User: A tryptophan that meets several binder loops marks this site on EutQ, an ethanolamine utilization protein from Pseudomonadota.

Target: MSVTLYRRAEVDFTLVDPAATPDGEYALARLIGVKQSATLGGGLVKFDNCSIEWTLLYDEILVVLSGRFRLRYGEQLENTVEAGPGDVLWLPNKTRLAYEGEKAELFFAVYPGNWRTLNGYPEV

Starting minibinder: QPYPVNVSVYSKETGKKVLKIGANSPEEVENYKDKLESLPEDAREKVKEVLEANVVGKYKYDFTDEDGKEKLLLVTLFEMH

This is the structural model for those sequences.
Amino acid sequence: MSVTLYRRAEVDFTLVDPAATPDGEYALARLIGVKQSATLGGGLVKFDNCSIEWTLLYDEILVVLSGRFRLRYGEQLENTVEAGPGDVLWLPNKTRLAYEGEKAELFFAVYPGNWRTLNGYPEV
Amino acid sequence: QPYPVNVSVYSKETGKKVLKIGANSPEEVENYKDKLESLPEDAREKVKEVLEANVVGKYKYDFTDEDGKEKLLLVTLFEMH
């Protein structure tokens, strides 16, 4: 195993769907996956004028790199937290949430990195 | 193979979202029966069709609700980070 540098200028984001939604963009760059790590997953993610609902299957750390990030959470998404560059969020496994943002880019790390395999999702 | 699913309905007149379902899998969409039953039959059938096909993508469907209002259904099956 060797140290790897992911230069931001060389990162390619993949739009999660092939076209922008009426309410914005959700884009993902998976940098650390099961081929790189037995334990962690991580990369960069963008949220812009969107609301992506999910119930976590992993623990997650988010760091806001740019833009404005908003997280709604709770069984009825009744709680809201807003975060800006430099802010760190801890999201425990099983949190019901919605990821939202305005031109937001974040670093994410998740544990376990093989959560897809553990929960019957296809590995990518 | 499960994919997370978001189902959204937008008012074409206002552009505002009037319904949202966010499920971890097509099977979990059944936990939102009340929201699904608020849709006219053709829109519900489109949701079922997309979920049964189980292909990652974004699927749009224009429909008119029972009050004659124009709506856009958006069903997204996607990969989560």
């Amino acid at each position: 195993m060797s140290v790897t540098l992911y230069r931001r200028a060389e990162v390619d984001f993949t739009l999660v769907d092939p076209a922008a939604t009426p309410d914005g963009e959700y884009a993902l760059a998976r940098l650390i996956g099961v081929k790189q790590s037995a334990t962690l997953g991580g990369g960069l993610v963008k949220f812009d004028n969107c609301s992506i609902e999910w119930t976590l299957l992993y623990d997650e750390i988010l760091v806001v790199l740019s833009g404005r990030f908003r997280l709604r959470y709770g069984e009825q998404l009744e709680n809201t937290v807003e975060a800006g560059p430099g802010d760190v969020l801890w999201l425990p496994n099983k949190t019901r949430l919605a990821y939202e943002g305005e031109k937001a880019e974040l670093f994410f790390a998740v544990y376990p990195g093989n959560w897809r395999t553990l929960n019957g999702y296809p590995e990518v | 193979q499960p994919y997370p699913v978001n189902v959204s309905v937008y008012s074409k007149e206002t552009g505002k979202k009037v319904l949202k379902i966010g499920a971890n899998s097509p099977e979990e969409v059944e936990n939102y029966k009340d929201k699904l039953e608020s849709l006219p039959e053709d829109a519900r059938e489109k949701v079922k069709e997309v979920l049964e096909a189980n292909v990652v993508g974004k699927y749009k469907y224009d429909f008119t609700d029972e009050d004659g209002k124009e709506k856009l259904l958006l069903v997204t099956l996607f990969e989560m980070h």

How do they fit together?

Expert: All structures and effects here come from comparing computed models of the interface, and none is measured. That tryptophan, the target's Trp54, touches the binder's Pro4, Asn24 and Met80. Binder strands contact the target's Ser51 and Glu53, while the binder's tail reaches a largely aromatic pocket containing Glu60. Changes are always in the binder, and the partners they touch are the target's.

User: Pro4 rests on Trp54, while Asn24 touches Trp54 and hydrogen-bonds to Thr55's backbone and, through its own backbone, to Tyr121. What do Pro4 to Leu and Asn24 to Thr do?

Expert: The predicted effect is negative, so the starting design remains the current lead. No reliable binding arrangement emerges, and neither change can be blamed alone.

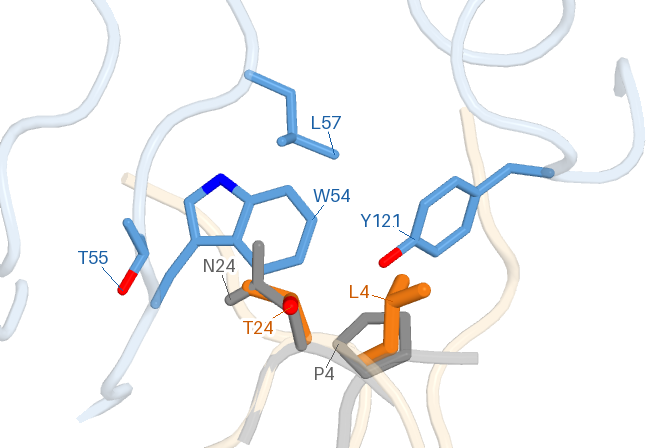
Asn24 to Thr and Pro4 to Leu are overlaid on the earlier pose, with old side chains gray, new ones orange, and target Trp54, Thr55 and Tyr121 blue. In every panel, a dashed line is a polar contact in that particular model; the text follows the consensus of the predictions, so the two can differ.

User: Tyr3 grazes Tyr121 and Pro122, and Lys58 touches Ala19 and forms a salt bridge with Asp17. What about Tyr3 to Asp with Lys58 to Val?

Expert: This pair comes out negative, with the binder's placement uncertain. Valine cannot form that salt bridge, which may contribute.

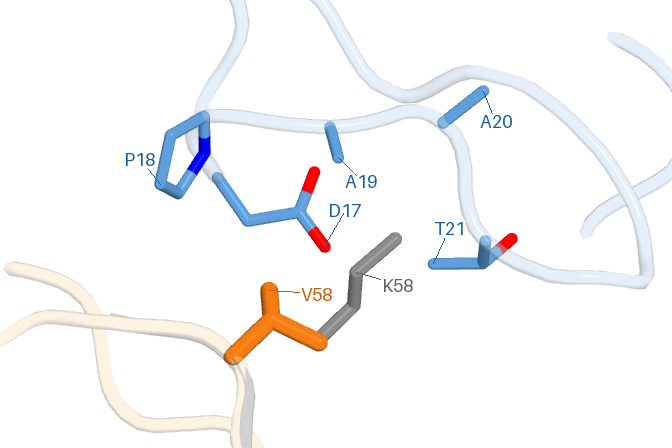
Lys58 to Val is overlaid on the earlier pose near target Asp17 and Ala19.

User: And Tyr3 to Met alone, at that same light contact?

Expert: The predicted effect is positive, making this the current lead. Met3 only brushes Tyr121, so the contacts leave the gain unexplained.

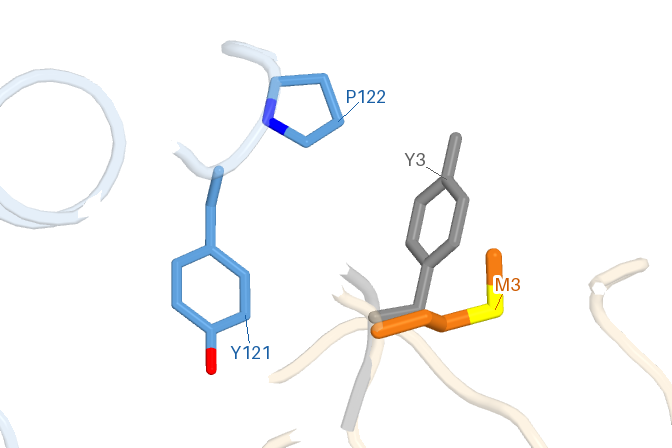
Tyr3 to Met appears beside target Tyr121 and Pro122.

User: Back at the binder loops touching Trp54, what about Pro4 to Ser with Asn24 to Val?

Expert: The prediction is strongly negative, without a dependable pose. Losing proline's rigidity or asparagine's polar amide could each matter.

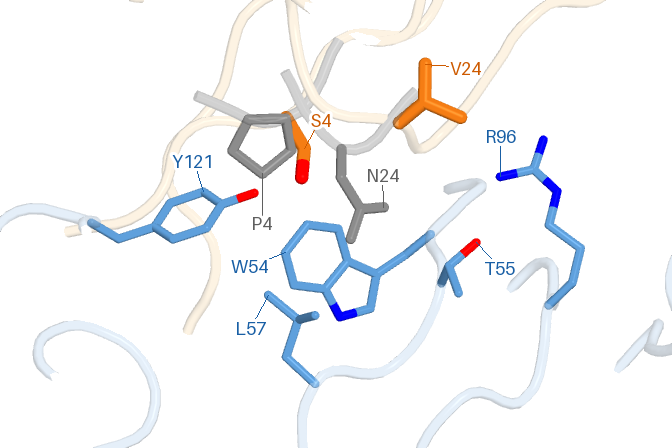
Asn24 to Val and Pro4 to Ser are overlaid on the earlier pose near target Trp54 and Thr55.

User: Pro2 lies against Gly120 and Tyr121, and strand residue Leu74 skims the target loop from Ala19 to Pro22. How do Pro2 to Ala and Leu74 to Phe fare?

Expert: The predicted effect is about neutral, and neither is kept. Ala2 retains Tyr121 and makes a backbone hydrogen bond with Gly120, while Phe74 meets Thr21. New contacts elsewhere, with the target's Asp23 and Arg96, bring no net advantage.

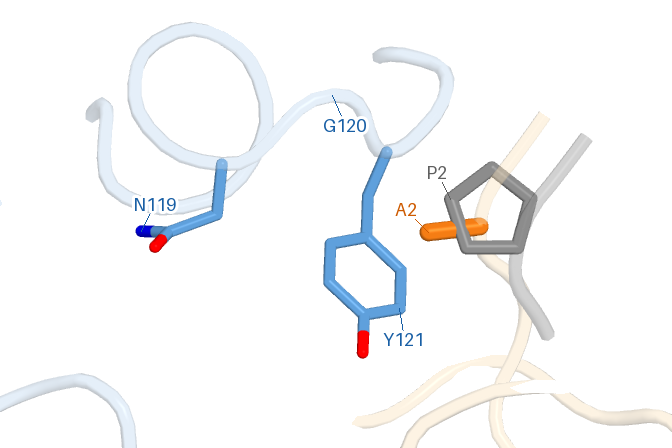
Pro2 to Ala appears beside target Gly120 and Tyr121.

User: Strand residue Lys20 bonds to Ser51's backbone and pairs with Glu53, while Tyr32 grazes Arg96. What follows from Lys20 to Pro and Tyr32 to Ile?

Expert: A large negative effect is predicted, and the docking is unresolved. Proline removes both the positive charge and a backbone hydrogen-bond donor, so it may disrupt the strand, though its effect is not isolated.

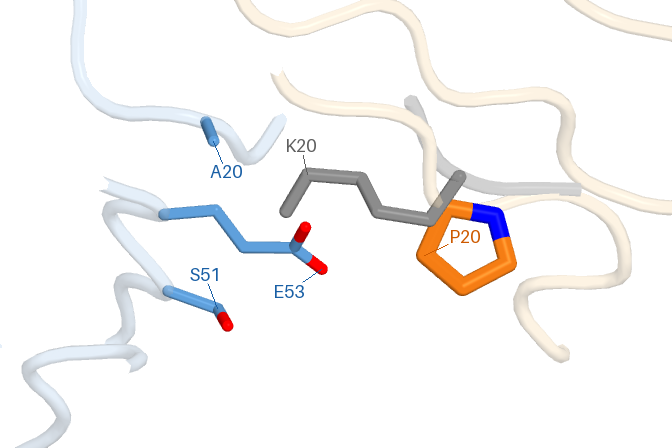
Lys20 to Pro is overlaid on the earlier pose near target Ser51 and Glu53.

User: Val56 has no steady partner. Terminal His81 hydrogen-bonds to Tyr26 and Glu60 and touches Leu28, Tyr99 and Phe108. What about Val56 to Ile with His81 to Leu?

Expert: The predicted effect is strongly positive, and both enter the current lead. Leu81 nestles against Val45, Glu60, Phe108 and Val110, its backbone bonding to Trp115, while Ile56 just brushes Val16. A nonpolar side chain plausibly suits this mostly hydrophobic pocket, although the two changes share the result.

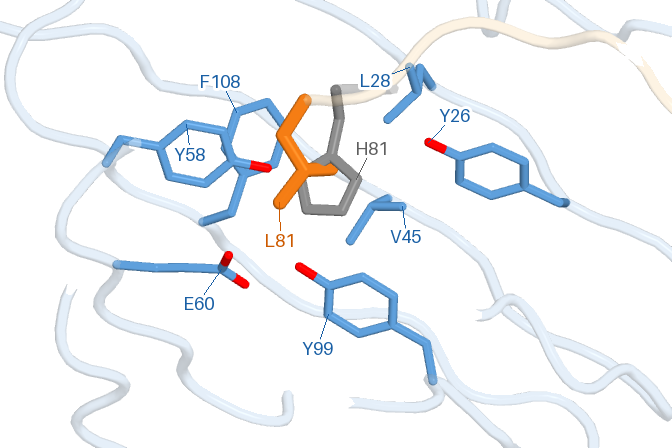
His81 to Leu appears among target Tyr26, Val45, Glu60 and Phe108.

User: Asn24 still touches Trp54, Thr55 and Tyr121. What does Asn24 to Asp do alone?

Expert: Its predicted effect is negative. Asp24 keeps Trp54 and Thr55 and adds a salt bridge with Arg96, but loses the Tyr121 bond. The binder's Asn6 also switches its hydrogen bond from Glu53 to Ser51, suggesting a shifted fit that the new charge pair does not repay.

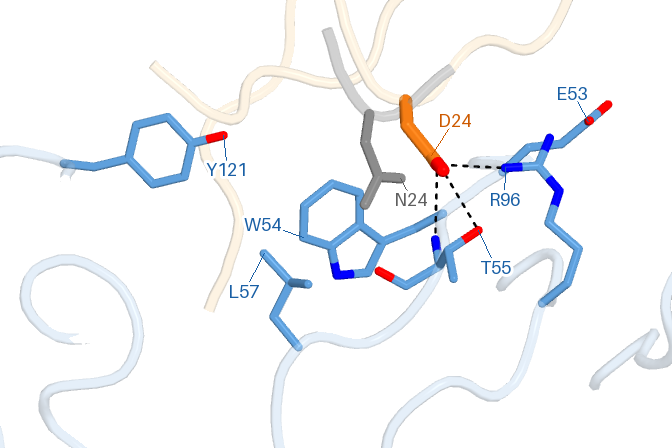
Asn24 to Asp appears near target Thr55, Arg96 and Tyr121.

User: Strand residue Leu72 leans on Pro22. How about Leu72 to Asn, together with Asn24 to Phe beside Thr55?

Expert: That design is predicted to be strongly negative, with no trustworthy pose. The ring may crowd Thr55, and asparagine may be a poor partner for the target's proline.

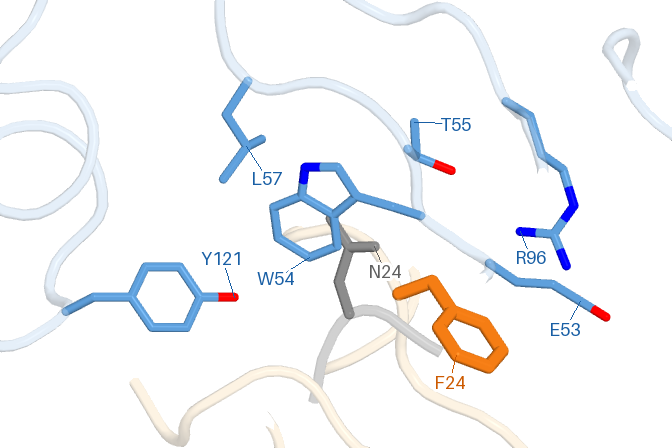
Asn24 to Phe appears near target Trp54 and Thr55.

User: Asn6, in the first strand, bonds to Glu53's backbone. What if Asn6 to Val accompanies Asn24 to Leu?

Expert: The predicted effect is large and negative, and no placement is convincing. Both changes replace amides with hydrocarbon, probably sacrificing hydrogen bonds to the target's backbone.

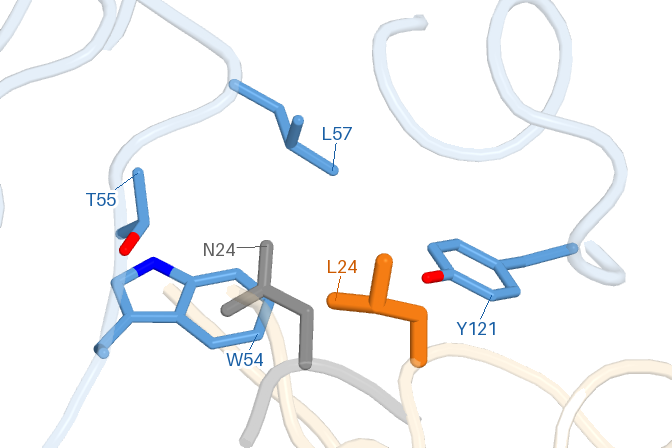
Asn24 to Leu appears near target Trp54, Thr55 and Tyr121.

User: Lys58, in the third strand, sits against Asp17. What about Lys58 to Arg?

Expert: It is strongly negative in the prediction. Arg58 leaves Asp17 for Ala19, Ala20 and Thr21. Keeping the charge is apparently insufficient when the side chain settles away from its acidic partner.

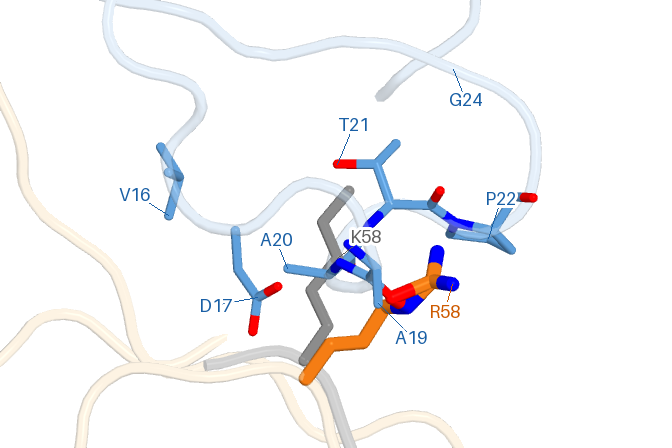
Lys58 to Arg appears beside target Asp17, Ala19, Ala20 and Thr21.

User: And Asn24 to Gln, lengthening the amide beside Trp54 and Thr55?

Expert: A strongly negative effect is predicted. Gln24 makes the same contacts, and the binder's Asn6 merely stops resting against Glu53. The contacts do not explain so large a drop, though the extra length might strain the fit.

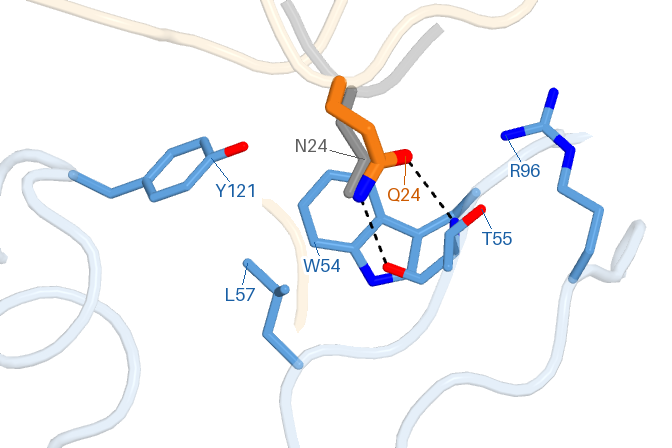
Asn24 to Gln appears near target Trp54, Thr55 and Tyr121.

User: Gly22's backbone bonds to Glu53 and Arg96, and Phe78 lies against Tyr26 and Ile52. What do Gly22 to Lys and Phe78 to Met give?

Expert: Their predicted effect is strongly negative, leaving the complex poorly defined. Lysine may obstruct the strand's close approach, and methionine gives up an aromatic face.

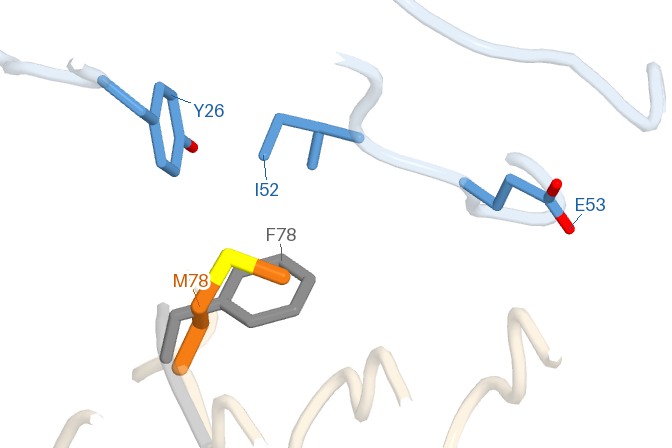
Phe78 to Met is overlaid on the earlier pose near target Tyr26 and Ile52.

User: What about Asn24 to Ser beside Thr55, with Leu72 to Ile at the Pro22 contact?

Expert: The prediction is negative. Ser24 keeps Trp54 and the Thr55 backbone bond and reaches Arg96, but loses Tyr121. Ile72 has no steady partner, and the binder's Asn6 again shifts to Ser51. Either change could be loosening the fit.

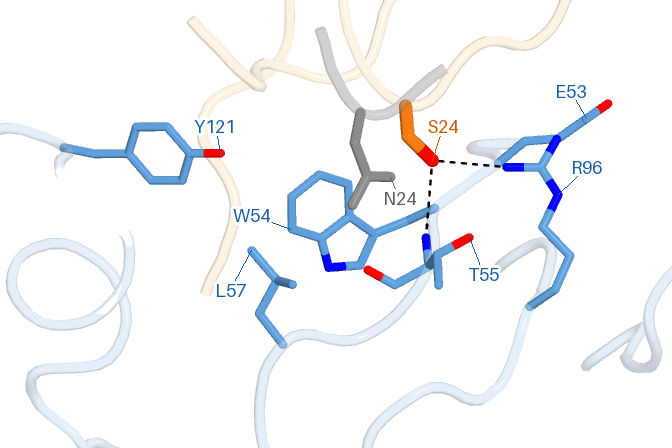
Asn24 to Ser appears near target Trp54, Thr55 and Arg96.

User: Strand residue Tyr10 touches Pro22 and hydrogen-bonds to Asp23. Suppose Tyr10 to Phe accompanies Asn24 to Ser?

Expert: Here the predicted effect is strongly negative. With no reliable pose, the lost hydroxyl and the lost amide cannot be weighed separately.

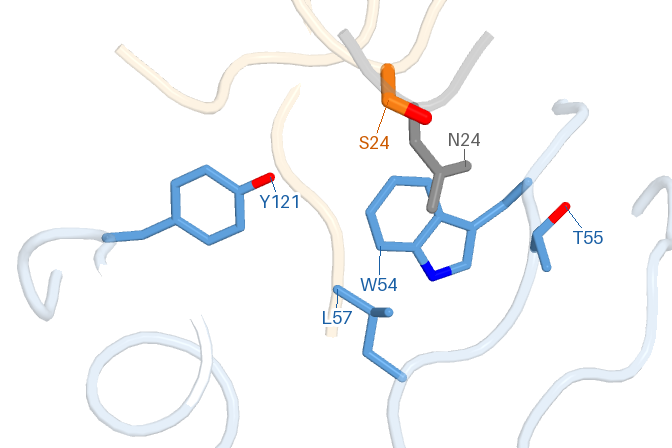
Asn24 to Ser appears near target Thr55, Leu57 and Tyr121.

User: Glu79 pairs with Arg30, touches Leu28 and bonds through its backbone to Tyr26. How does Glu79 to Asp fare with Gly22 to Ala, beside Glu53 and Arg96?

Expert: The pair has a large negative predicted effect, and its placement is unsettled. The shorter acid may reach Arg30 poorly, or even a methyl group may crowd binder position 22.

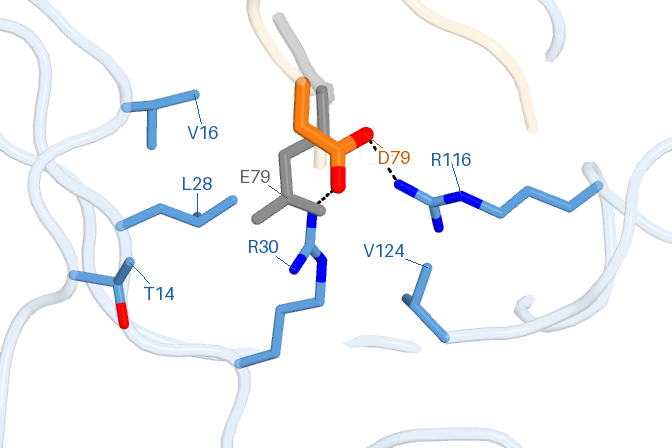
Glu79 to Asp appears near target Leu28, Arg30 and Arg116.

User: Leu81 contacts Val45, Glu60, Phe108 and Val110. What about Leu81 to Phe, with Tyr10 to Phe beside Pro22 and Asp23?

Expert: The predicted effect is positive, and both join the current lead. Phe81 keeps those partners and adds Tyr26, Leu28, Phe47 and Tyr99, its backbone now bonding to Arg30 and Arg116. Phe10 lies along Ala20, Thr21 and Pro22. Fuller filling of the pocket is a likely reason, though Phe10 may contribute.

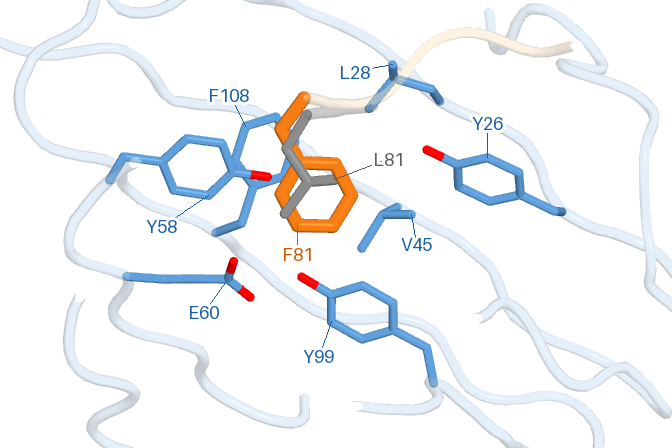
Leu81 to Phe appears among target Tyr26, Leu28, Tyr99 and Phe108.

User: Phe78 still rests on Tyr26 and Ile52. What does Phe78 to Tyr do?

Expert: The prediction is strongly negative. Tyr78 keeps both, adds Val16 and Ala19, and bonds to Glu53's backbone. However, the binder's Asn6 and Lys20 lose their bonds to the target backbone, and its Pro2 leaves Gly120. The hydroxyl seems to compete with the existing network.

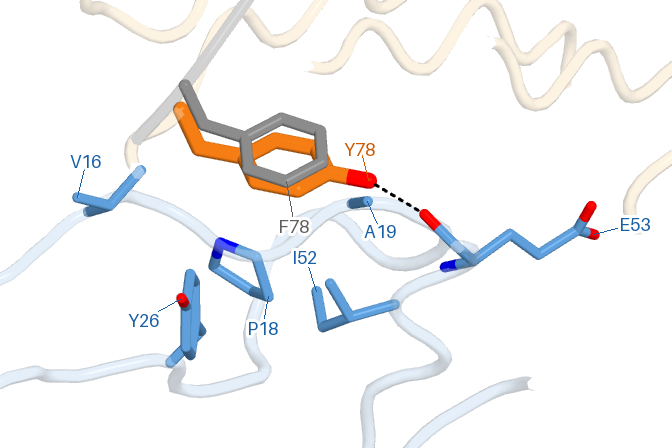
Phe78 to Tyr appears near target Tyr26, Ile52 and Glu53.

User: And Phe81 to His, within the pocket lined by Tyr26, Phe47 and Phe108?

Expert: The predicted effect is large and negative. His81 bonds to Glu60 and touches Leu28, Tyr99 and Phe108, but loses Tyr26, Val45, Phe47, Val110 and the bonds to both arginines. This single change suggests that hydrophobic filling outweighs a hydrogen bond to Glu60.

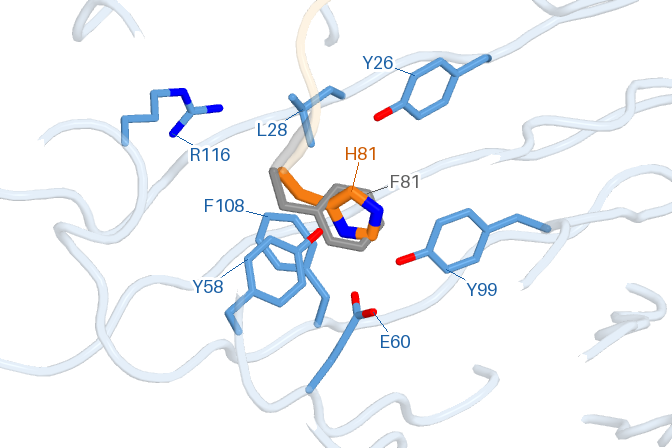
Phe81 to His appears among target Leu28, Glu60, Tyr99 and Phe108.

User: Which design is best overall?

Expert: The current lead, carrying Tyr3 to Met, Tyr10 to Phe, Val56 to Ile and His81 to Phe. Against the start, the predicted effect is strongly positive, and the interface is modelled with confidence.

Final sequence: QPMPVNVSVFSKETGKKVLKIGANSPEEVENYKDKLESLPEDAREKVKEVLEANVIGKYKYDFTDEDGKEKLLLVTLFEMF

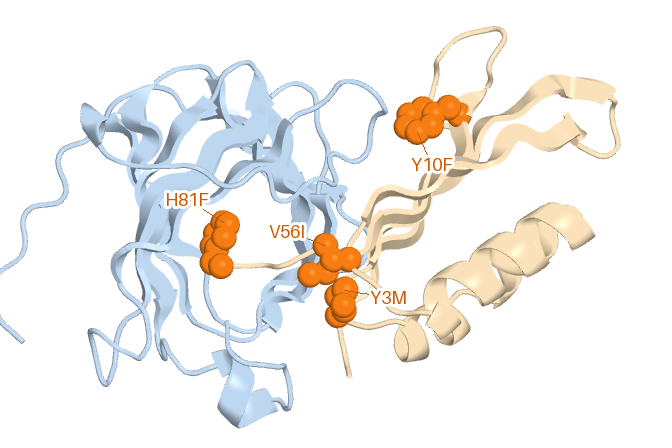
The final complex shows the target in pale blue and the binder in pale orange, with side chains that differ from the start as orange spheres.

User: What does this target want from a binder?

Expert: The predictions favor a hydrophobic tail, with the binder's Phe81 filling the pocket, Met80 against Trp54 and Trp115, and Phe78 on Tyr26 and Ile52. Between them, Glu79 supplies an acid for Arg30. The binder's Phe10, Leu72 and Leu74 offer nonpolar surfaces to the target loop around Pro22.

They also favor precisely fitted polar contacts: Asn24 at Thr55, where every design with a replacement fares worse, Lys58 at Asp17, and Asn6, Lys20 and Gly22 around Glu53, although those three are only changed alongside other positions. They disfavor histidine at binder position 81, a hydroxyl at 78, arginine at 58 and even close relatives of asparagine at 24. Added contacts appear to help little when they displace this network.